Antibody variants against Azotobacter vinelandii rubredoxin

The target is rubredoxin from Azotobacter vinelandii: MSARFEGSYLGDATRLADDAVLECKICWQRYDPAEGDPVWQIPPGTPFAALPAHWRCPRCDGDREQFMVVDG

The starting binder is an antibody Fv: VH: QVQLQQSGPRLVRPSQTLSLTCAISGDSVSNSDVAWSWIRQSPSRGLEWLGRTGFFYRWLNDYAVSVKSRITVNPDTSRNQFTLQLNSVTPEDTALYYCARLGFGKKRPPFEYWGQGTLVTVSS VL: QSALTQPASVSGSPGQSITISCTGTSSDVGYISSVSWYQQHPDKAPKVLLYDDSRRASGVSSRFSGSKSGNTASLTISGLQAEDQADYHCSSRGGGESWVFGGGTKLTVL

Predicted starting complex, target first:
Amino acid sequence: MSARFEGSYLGDATRLADDAVLECKICWQRYDPAEGDPVWQIPPGTPFAALPAHWRCPRCDGDREQFMVVDG
Amino acid sequence: QVQLQQSGPRLVRPSQTLSLTCAISGDSVSNSDVAWSWIRQSPSRGLEWLGRTGFFYRWLNDYAVSVKSRITVNPDTSRNQFTLQLNSVTPEDTALYYCARLGFGKKRPPFEYWGQGTLVTVSS
Amino acid sequence: QSALTQPASVSGSPGQSITISCTGTSSDVGYISSVSWYQQHPDKAPKVLLYDDSRRASGVSSRFSGSKSGNTASLTISGLQAEDQADYHCSSRGGGESWVFGGGTKLTVL
């Protein structure tokens, strides 16, 4: 079984470590705080919990609650 | 024009492995803007998504919880196709099986292209 | 058991408008999930009509329109024609690890 979506975020950003990497369950787009998001002009070092409330997946436009924590 | 052509046996005995192939023309199995899925349909369950494979930064898979312990979906880049293997089948796996392309974003609808369907019967 | 609830059947006469509903949880249908609609004629694979709640796929007639309110998505077919007689399925990327489909609605054109 893939552990890729272990530790589901479930829309509650207070459950996330600052360095957590997340992945869109629709298109597999990753959000890595170390990289930020150049499409949304999110600087490197930004935790997922600190993203704007209206932020959406830069690849598929999925809602931020579609992201799940990646273990590994 | 994208086309998906299915092949594989129509009769499988209980406890055996169901194997199906979906050949792709007009697109690449490694196209990172899409994923490649298997969906089945039966009168009792309707349409049921089983799983997908796709290439993004590496080959990735997702499987439906109901079949996760028994399913494998594999790409084959050399033949531009992908396969379904469903182990330990029972008569409840009898269904019409489809392959389908799962698009992402506003340009590519989800499940826009489907194979022709393969009716698989699981019976002694 | 379908995660998305659709009426089993609907009927209408040529020229009328009909609406097919698709109800789920907020994570299956609500603001965070996108709904797609498929038309399926007998012995054929499903054909995508709408996605992203209301966006028409290429080549789909403007007689097909979609909307979403709360946890219910709706497909509306206006100017009903005989060839619209088919099964209709809704789908979404649900809250779990799977895509989900409604149980399907058989449209009869009388």

The site centers on target Trp28, a strand residue, and the loops carrying Lys25 to Cys27 and Arg59 to Asp61. Binder residues are marked HC or LC for heavy or light chain, numbered sequentially along each. HC Ala35, Arg52, Phe56, Leu60, Asp62 and Phe104 surround target Trp28, the third LC loop covers target Lys25 and Ile26, and HC Lys106 pairs with target Asp61. Structures and outcomes here are computed rather than measured, each verdict resting on a predicted interface. Every trial is compared with the reference, the best design so far, initially the starting Fv.

Trial 1 puts valine in place of HC Arg52, which lies against target Trp28 and hydrogen bonds to the backbone of target Lys25 and Ile26. The variant is a poorer predicted binder. No reliable pose emerges, plausibly because valine has neither the reach nor the donors for those bonds.

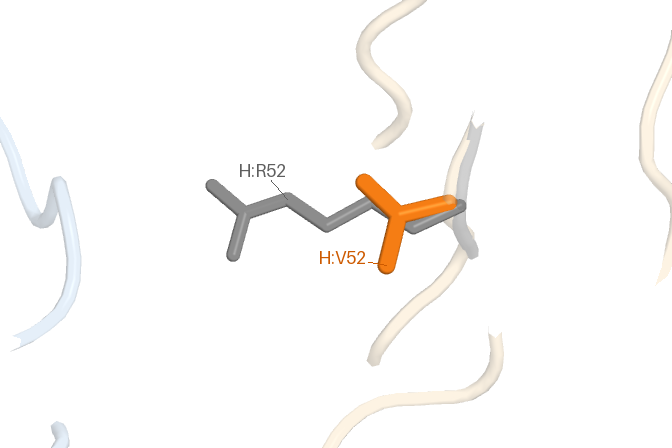
Valine in place of HC Arg52, old side chain gray and new orange, with no target residue (blue in close-ups) near enough to draw. The close-ups each come from a single predicted structure, whose polar contacts are dashed; the text counts only contacts that most of the models share.

Trial 2 tries aspartate in place of HC Asn61, which only grazes target Trp28. The modelled interaction gets weaker. The pose is uncertain, and so marginal a contact does not explain the loss.

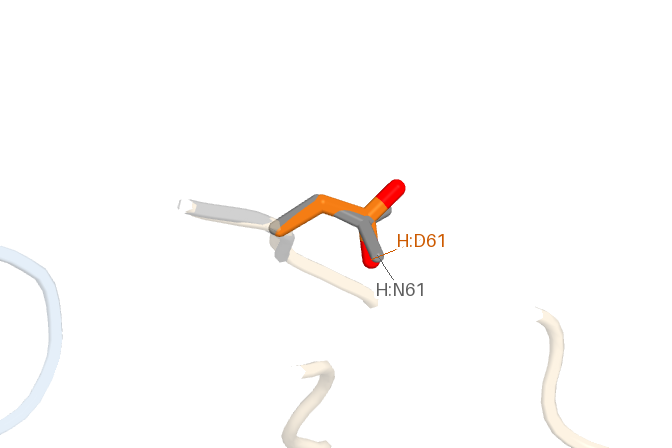
Aspartate in place of HC Asn61, with no target residue near enough to draw.

Trial 3 has threonine in place of HC Ala35, which sits against target Trp28. This is predicted to be tolerated, and the reference stays. Threonine keeps that contact while the pose shifts, suggesting that a little extra bulk can be accommodated.

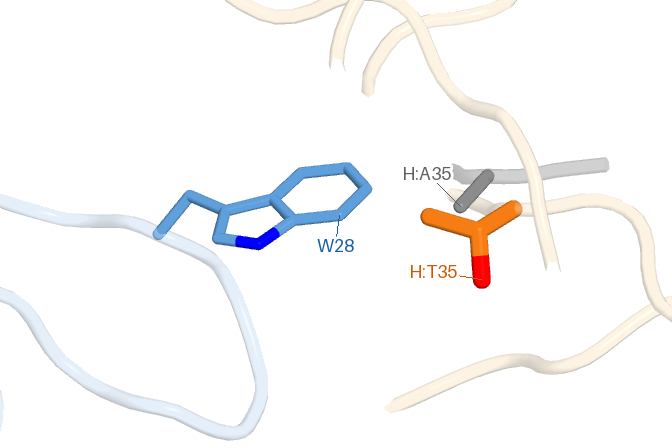
Threonine in place of HC Ala35, with target Trp28.

Trial 4 puts arginine in place of HC Leu60, another neighbor of target Trp28. The edit is computed to be unfavorable. The complex cannot be placed with confidence, so the cause is unclear.

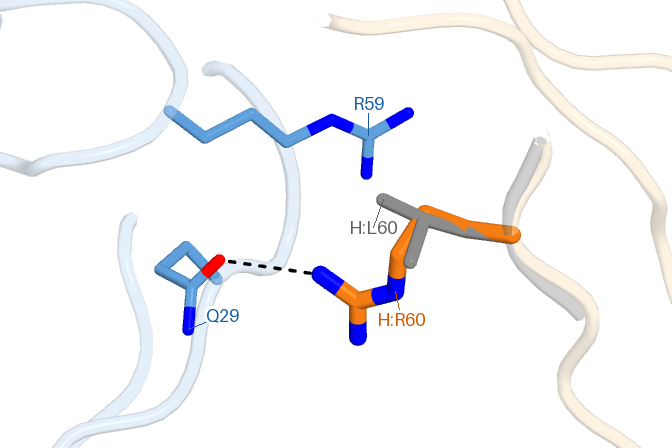
Arginine in place of HC Leu60, with target Gln29 and Arg59.

Trial 5 combines valine in place of HC Ala35 with glutamine in place of HC Leu60, both of which touch target Trp28. The pair is predicted to be damaging. No dependable pose results. Packing around the indole may be disturbed, but neither edit can be singled out.

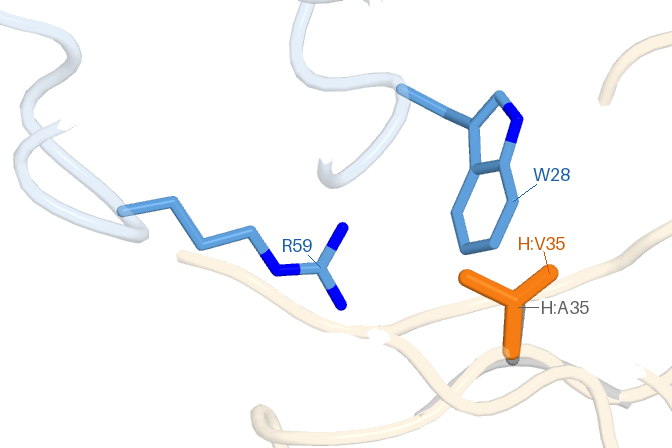
Valine in place of HC Ala35, with target Trp28 and Arg59.

Trial 6 tries glutamine in place of HC Phe56, whose ring meets target Trp28, Gln29 and Arg59. Predicted binding is about the same, and the edit is not kept. The ring appears dispensable, though the pose is too uncertain to say what glutamine does.

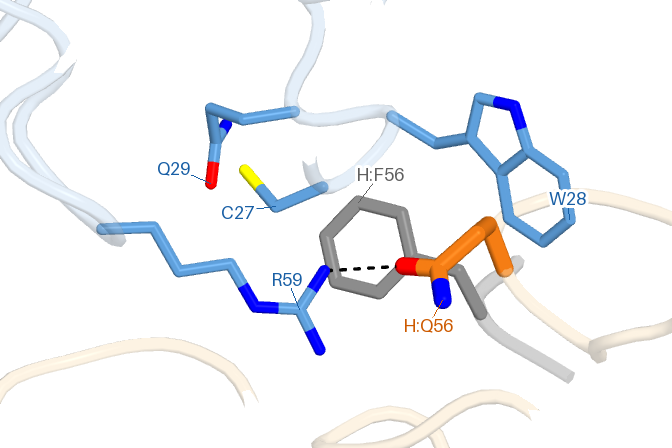
Glutamine in place of HC Phe56, with target Trp28, Gln29 and Arg59.

Trial 7 puts tryptophan in place of that same HC Phe56 and methionine in place of HC Asn61, at the fringe of target Trp28. Together they are computed to be neutral, leaving the reference unchanged. Tryptophan rests on target Trp28 and Arg59, and the methionine backbone hydrogen bonds to target Arg4. LC Arg93 loses target Ile26, so gains and losses may cancel.

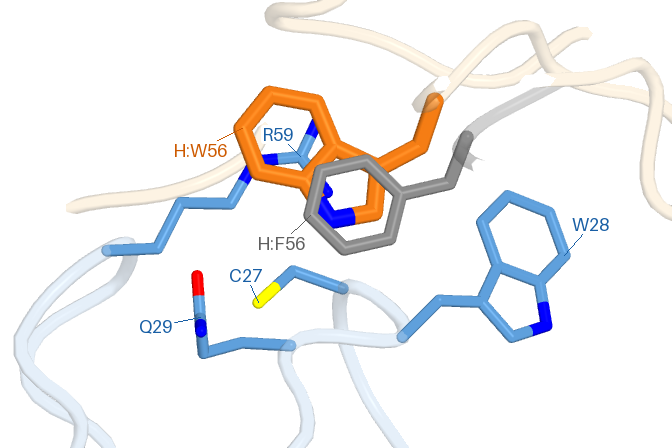
Tryptophan in place of HC Phe56, with target Trp28, Gln29 and Arg59.

Trial 8 has methionine in place of HC Gly105, which scarcely reaches target Cys60. The modelled interaction holds steady, and glycine stays. Methionine lies against target Ile26 and Cys60, but LC Gly94 loses its backbone hydrogen bond to target Lys25, perhaps offsetting the added packing.

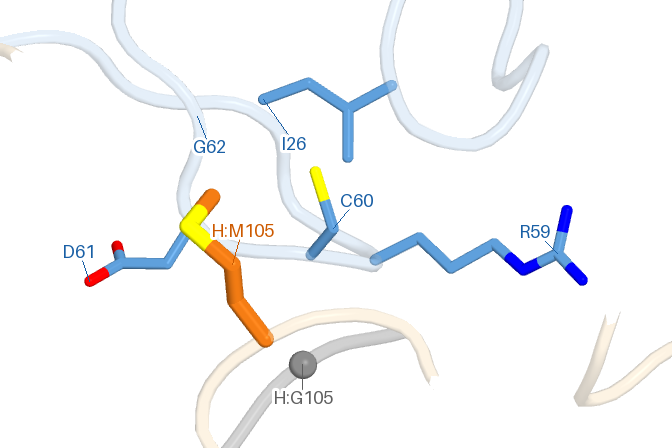
Methionine in place of HC Gly105, with target Ile26 and Arg59 to Gly62.

Trial 9 combines arginine in place of HC Leu60, beside target Trp28, with phenylalanine in place of LC Arg93, which lies on target Lys25 and Ile26. This is a far better predicted binder and becomes the reference. In a shifted pose, HC Arg60 keeps the Trp28 contact and forms a salt bridge with target Glu23, while HC Lys106 loses its bridge to target Asp61. LC Phe93 covers the same residues as its predecessor, offering a nonpolar face without a positive charge beside target Lys25. Since the HC edit alone is unfavorable in trial 4, the gain presumably comes from phenylalanine or from the two working together.

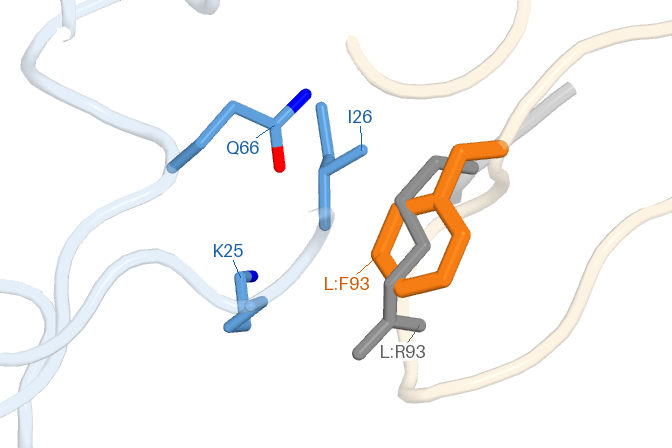
Phenylalanine in place of LC Arg93, with target Lys25, Ile26 and Gln66.

Trial 10 puts leucine in place of HC Arg52, the partner of the target backbone at Lys25 and Ile26, and aspartate in place of HC Gly105, which brushes target Arg59 and Cys60. The modelled interaction gets much weaker. Leucine touches target Trp28 but cannot make the backbone bonds. The pose moves, and Trp28 loses its packing with HC Ala35 and its hydrogen bond to HC Asp62. Given trial 1, losing arginine is the likely cause, although aspartate may contribute.

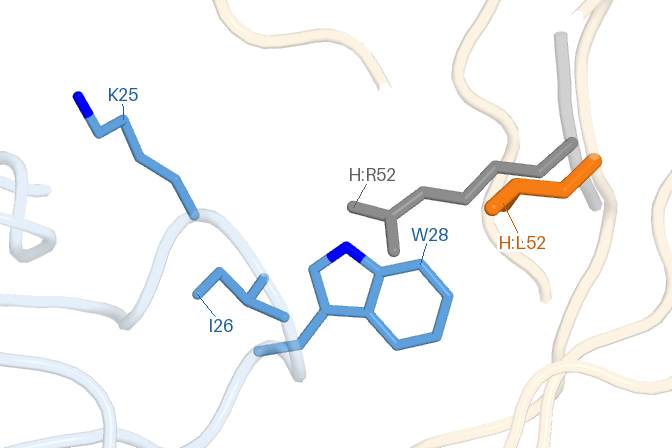
Leucine in place of HC Arg52, with target Lys25, Ile26 and Trp28.

Trial 11 tries tyrosine in place of HC Phe104, which spans target Ile26, Cys27, Trp28 and Arg59. It is predicted to be tolerated but is not carried forward. Tyrosine covers much the same patch, trading target Trp28 for Cys60, so the hydroxyl seems to add little.

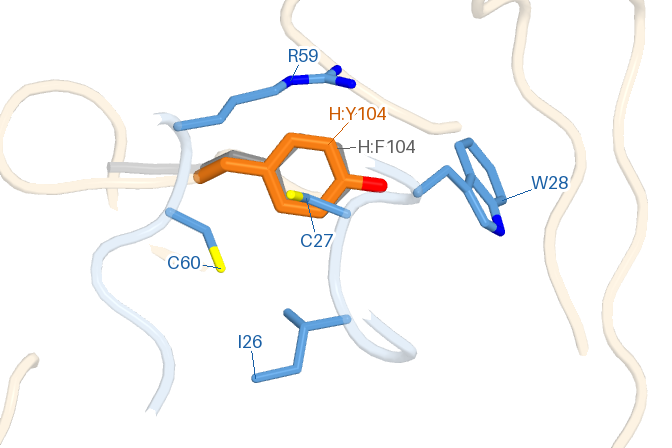
Tyrosine in place of HC Phe104, with target Ile26 to Trp28, Arg59 and Cys60.

Trial 12 pairs tyrosine in place of HC Phe56, now on target Trp28 and Arg59, with leucine in place of LC Ile32, which skims target Asp63 and Gln66. The combination is computed to be unfavorable. Tyrosine adds a hydrogen bond to target Gln29, while leucine meets target Asp63 and Glu65 and bonds through its backbone to Gln66. However, the pose shifts and HC Phe104 leaves target Ile26, so contacts at the rim may come at the center's expense.

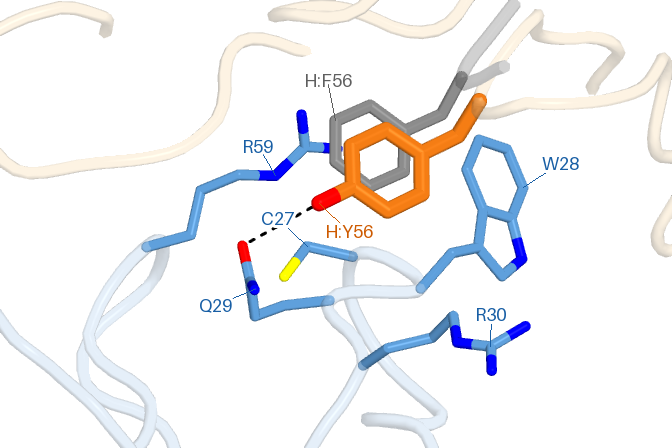
Tyrosine in place of HC Phe56, with target Trp28, Gln29 and Arg59.

Trial 13 has glutamate in place of HC Val34, in glancing contact with target Arg59. Predicted binding hardly changes, and the reference stands. Glutamate finds no consistent partner, which probably explains why its charge brings nothing.

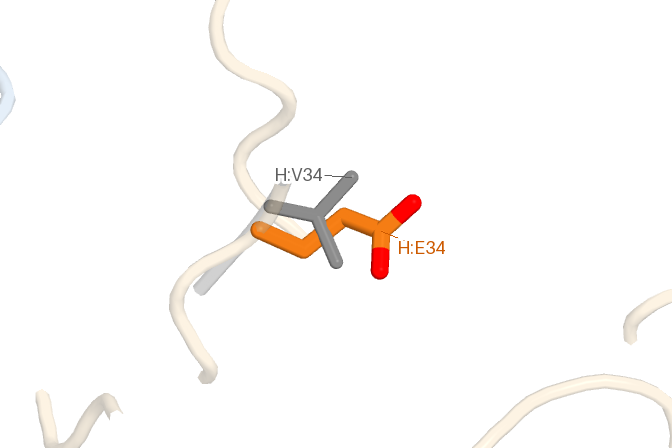
Glutamate in place of HC Val34, with no target residue near enough to draw.

Trial 14 puts glutamine in place of HC Arg60, which engages target Glu23 and Trp28, and leucine in place of LC Ile32, loosely beside target Asp63 and Gln66. The result is a poorer predicted binder. Glutamine stays on target Trp28 and hydrogen bonds to target Arg4, but the salt bridge is gone. Leucine repeats its contacts from trial 12. The lost bridge is a plausible cause, yet leucine occurs in both variants and could also be responsible.

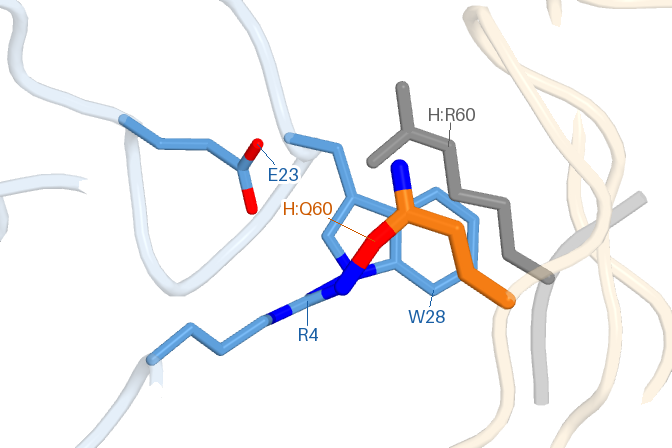
Glutamine in place of HC Arg60, with target Arg4, Glu23 and Trp28.

Trial 15 tries aspartate in place of LC Glu97, which makes only faint contact with target Arg4, Phe5 and Met68. The edit is predicted to be advantageous and joins the reference. Aspartate settles against target Lys25 and forms a salt bridge with it. The charge is unchanged, so the shorter side chain probably just positions the carboxylate better.

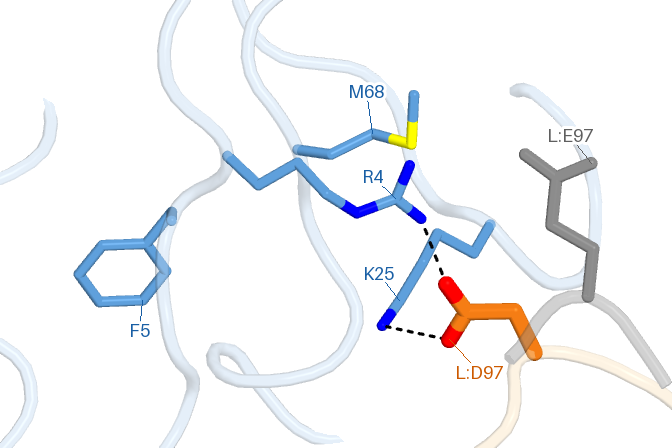
Aspartate in place of LC Glu97, with target Arg4, Phe5, Lys25 and Met68.

Trial 16 has leucine in place of HC Phe56, which in this reference touches target Trp28, Gln29 and Arg59. The modelled interaction gets slightly stronger, making this the new reference. Leucine retains target Trp28 and Arg59, while neighboring HC Tyr57 now lies against target Arg30 and hydrogen bonds to its backbone and to target Gln29. The smaller side chain may let the loop settle closer.

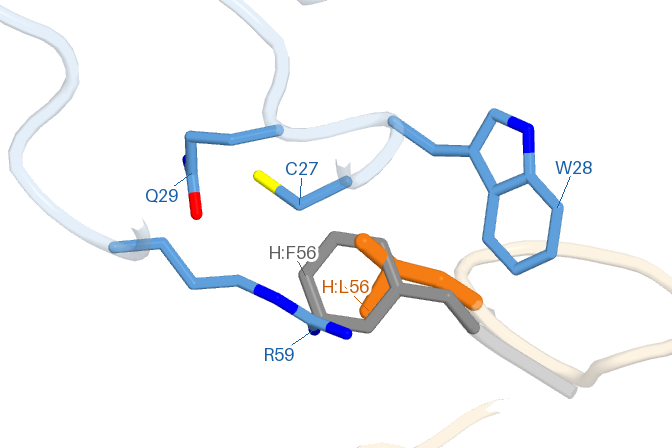
Leucine in place of HC Phe56, with target Trp28, Gln29 and Arg59.

Trial 17 puts leucine in place of HC Phe104, currently over target Ile26, Cys27, Arg59 and Cys60. This is predicted to be damaging. Leucine reaches target Cys27, Trp28 and Arg59 but misses Ile26 and Cys60, and HC Tyr57 loses its hydrogen bonds. With tyrosine tolerated earlier, a broad aromatic ring seems best suited to spanning both target loops.

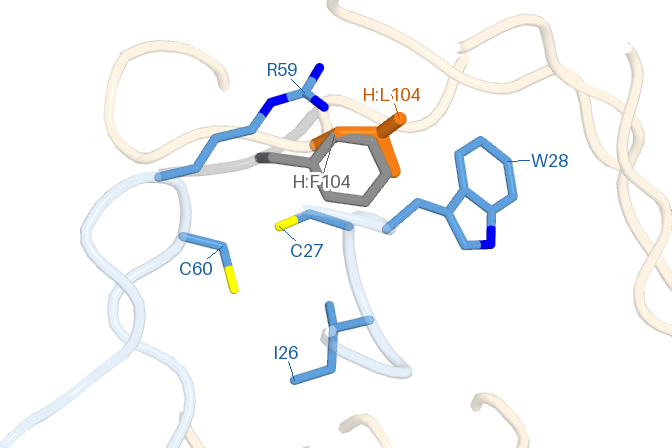
Leucine in place of HC Phe104, with target Ile26 to Trp28, Arg59 and Cys60.

Trial 18 tries isoleucine in place of HC Gly105, at the edge of target Arg59 and Cys60. The variant is a poorer predicted binder. Isoleucine only grazes target Cys60, HC Phe104 comes off target Arg59, and the HC Tyr57 hydrogen bonds disappear. Methionine is tolerated here in an earlier reference, so branching near the backbone may matter more than size.

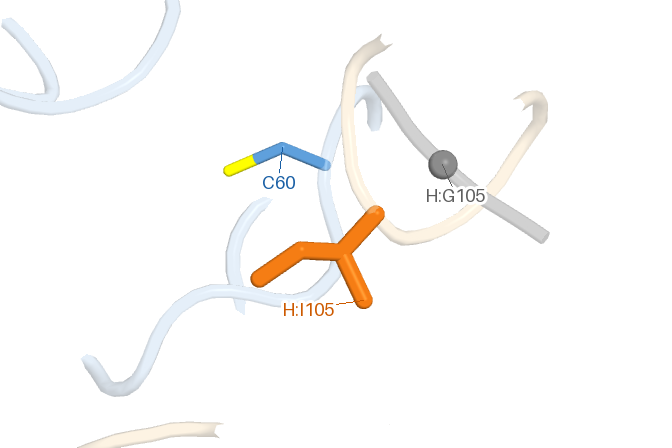
Isoleucine in place of HC Gly105, with target Cys60.

Trial 19 has glutamate in place of HC Tyr57, which hydrogen bonds to target Gln29 and the backbone of Arg30. The edit is computed to be neutral and is not kept. Glutamate hardly reaches target Arg30, so tyrosine's bonds may be worth little. Alternatively, their loss may be offset as like charges separate, HC Arg60 from target Arg30 and LC Asp52 from target Asp61.

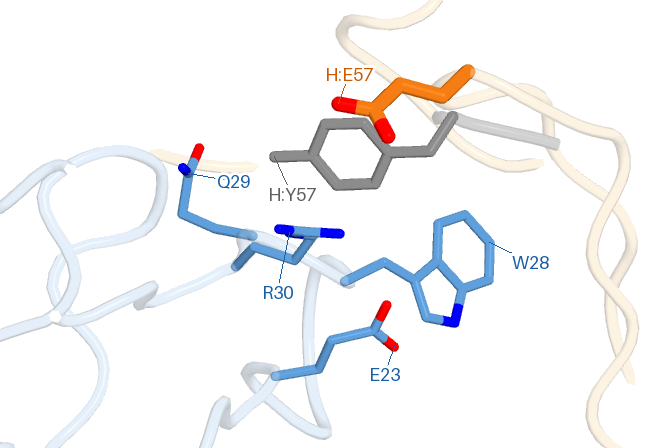
Glutamate in place of HC Tyr57, with target Glu23, Trp28, Gln29 and Arg30.

The best design overall comes from trial 16 and carries HC Leu56, HC Arg60, LC Phe93 and LC Asp97. It is a far better predicted binder than the start, although its interface is modelled with only moderate confidence.

Its sequence is: VH: QVQLQQSGPRLVRPSQTLSLTCAISGDSVSNSDVAWSWIRQSPSRGLEWLGRTGFLYRWRNDYAVSVKSRITVNPDTSRNQFTLQLNSVTPEDTALYYCARLGFGKKRPPFEYWGQGTLVTVSS VL: QSALTQPASVSGSPGQSITISCTGTSSDVGYISSVSWYQQHPDKAPKVLLYDDSRRASGVSSRFSGSKSGNTASLTISGLQAEDQADYHCSSFGGGDSWVFGGGTKLTVL

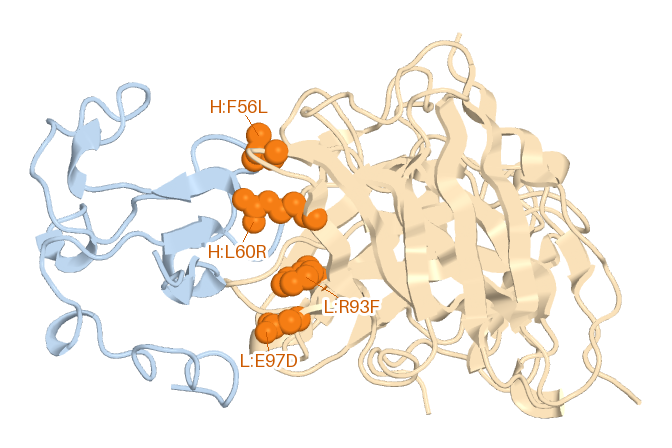
The final complex, target pale blue and binder pale orange, with side chains that differ from the start as orange spheres.

The predictions favor a binder that encloses target Trp28 and grips the adjacent Lys25 and Ile26. On the HC side, that means arginine at 52 to bond to the target backbone, an aromatic ring at 104 across the two loops, and a small residue at 35. HC Asp62 and LC Trp99 also contact this center, though neither is varied. HC 56 is permissive, with a slight preference for leucine. The largest predicted gain comes from nonpolar LC Phe93 over target Lys25 and Ile26 together with HC Arg60 opposite target Glu23, and a short acid at LC 97 adds to it, apparently by pairing with target Lys25.

The predictions argue against aliphatic replacements at HC 52 or 104, isoleucine at HC 105 and aspartate at HC 61, while leucine at LC 32 remains suspect without being isolated. Extra contacts around the rim often bring no predicted benefit, so preserving the central packing and backbone hydrogen bonds comes first.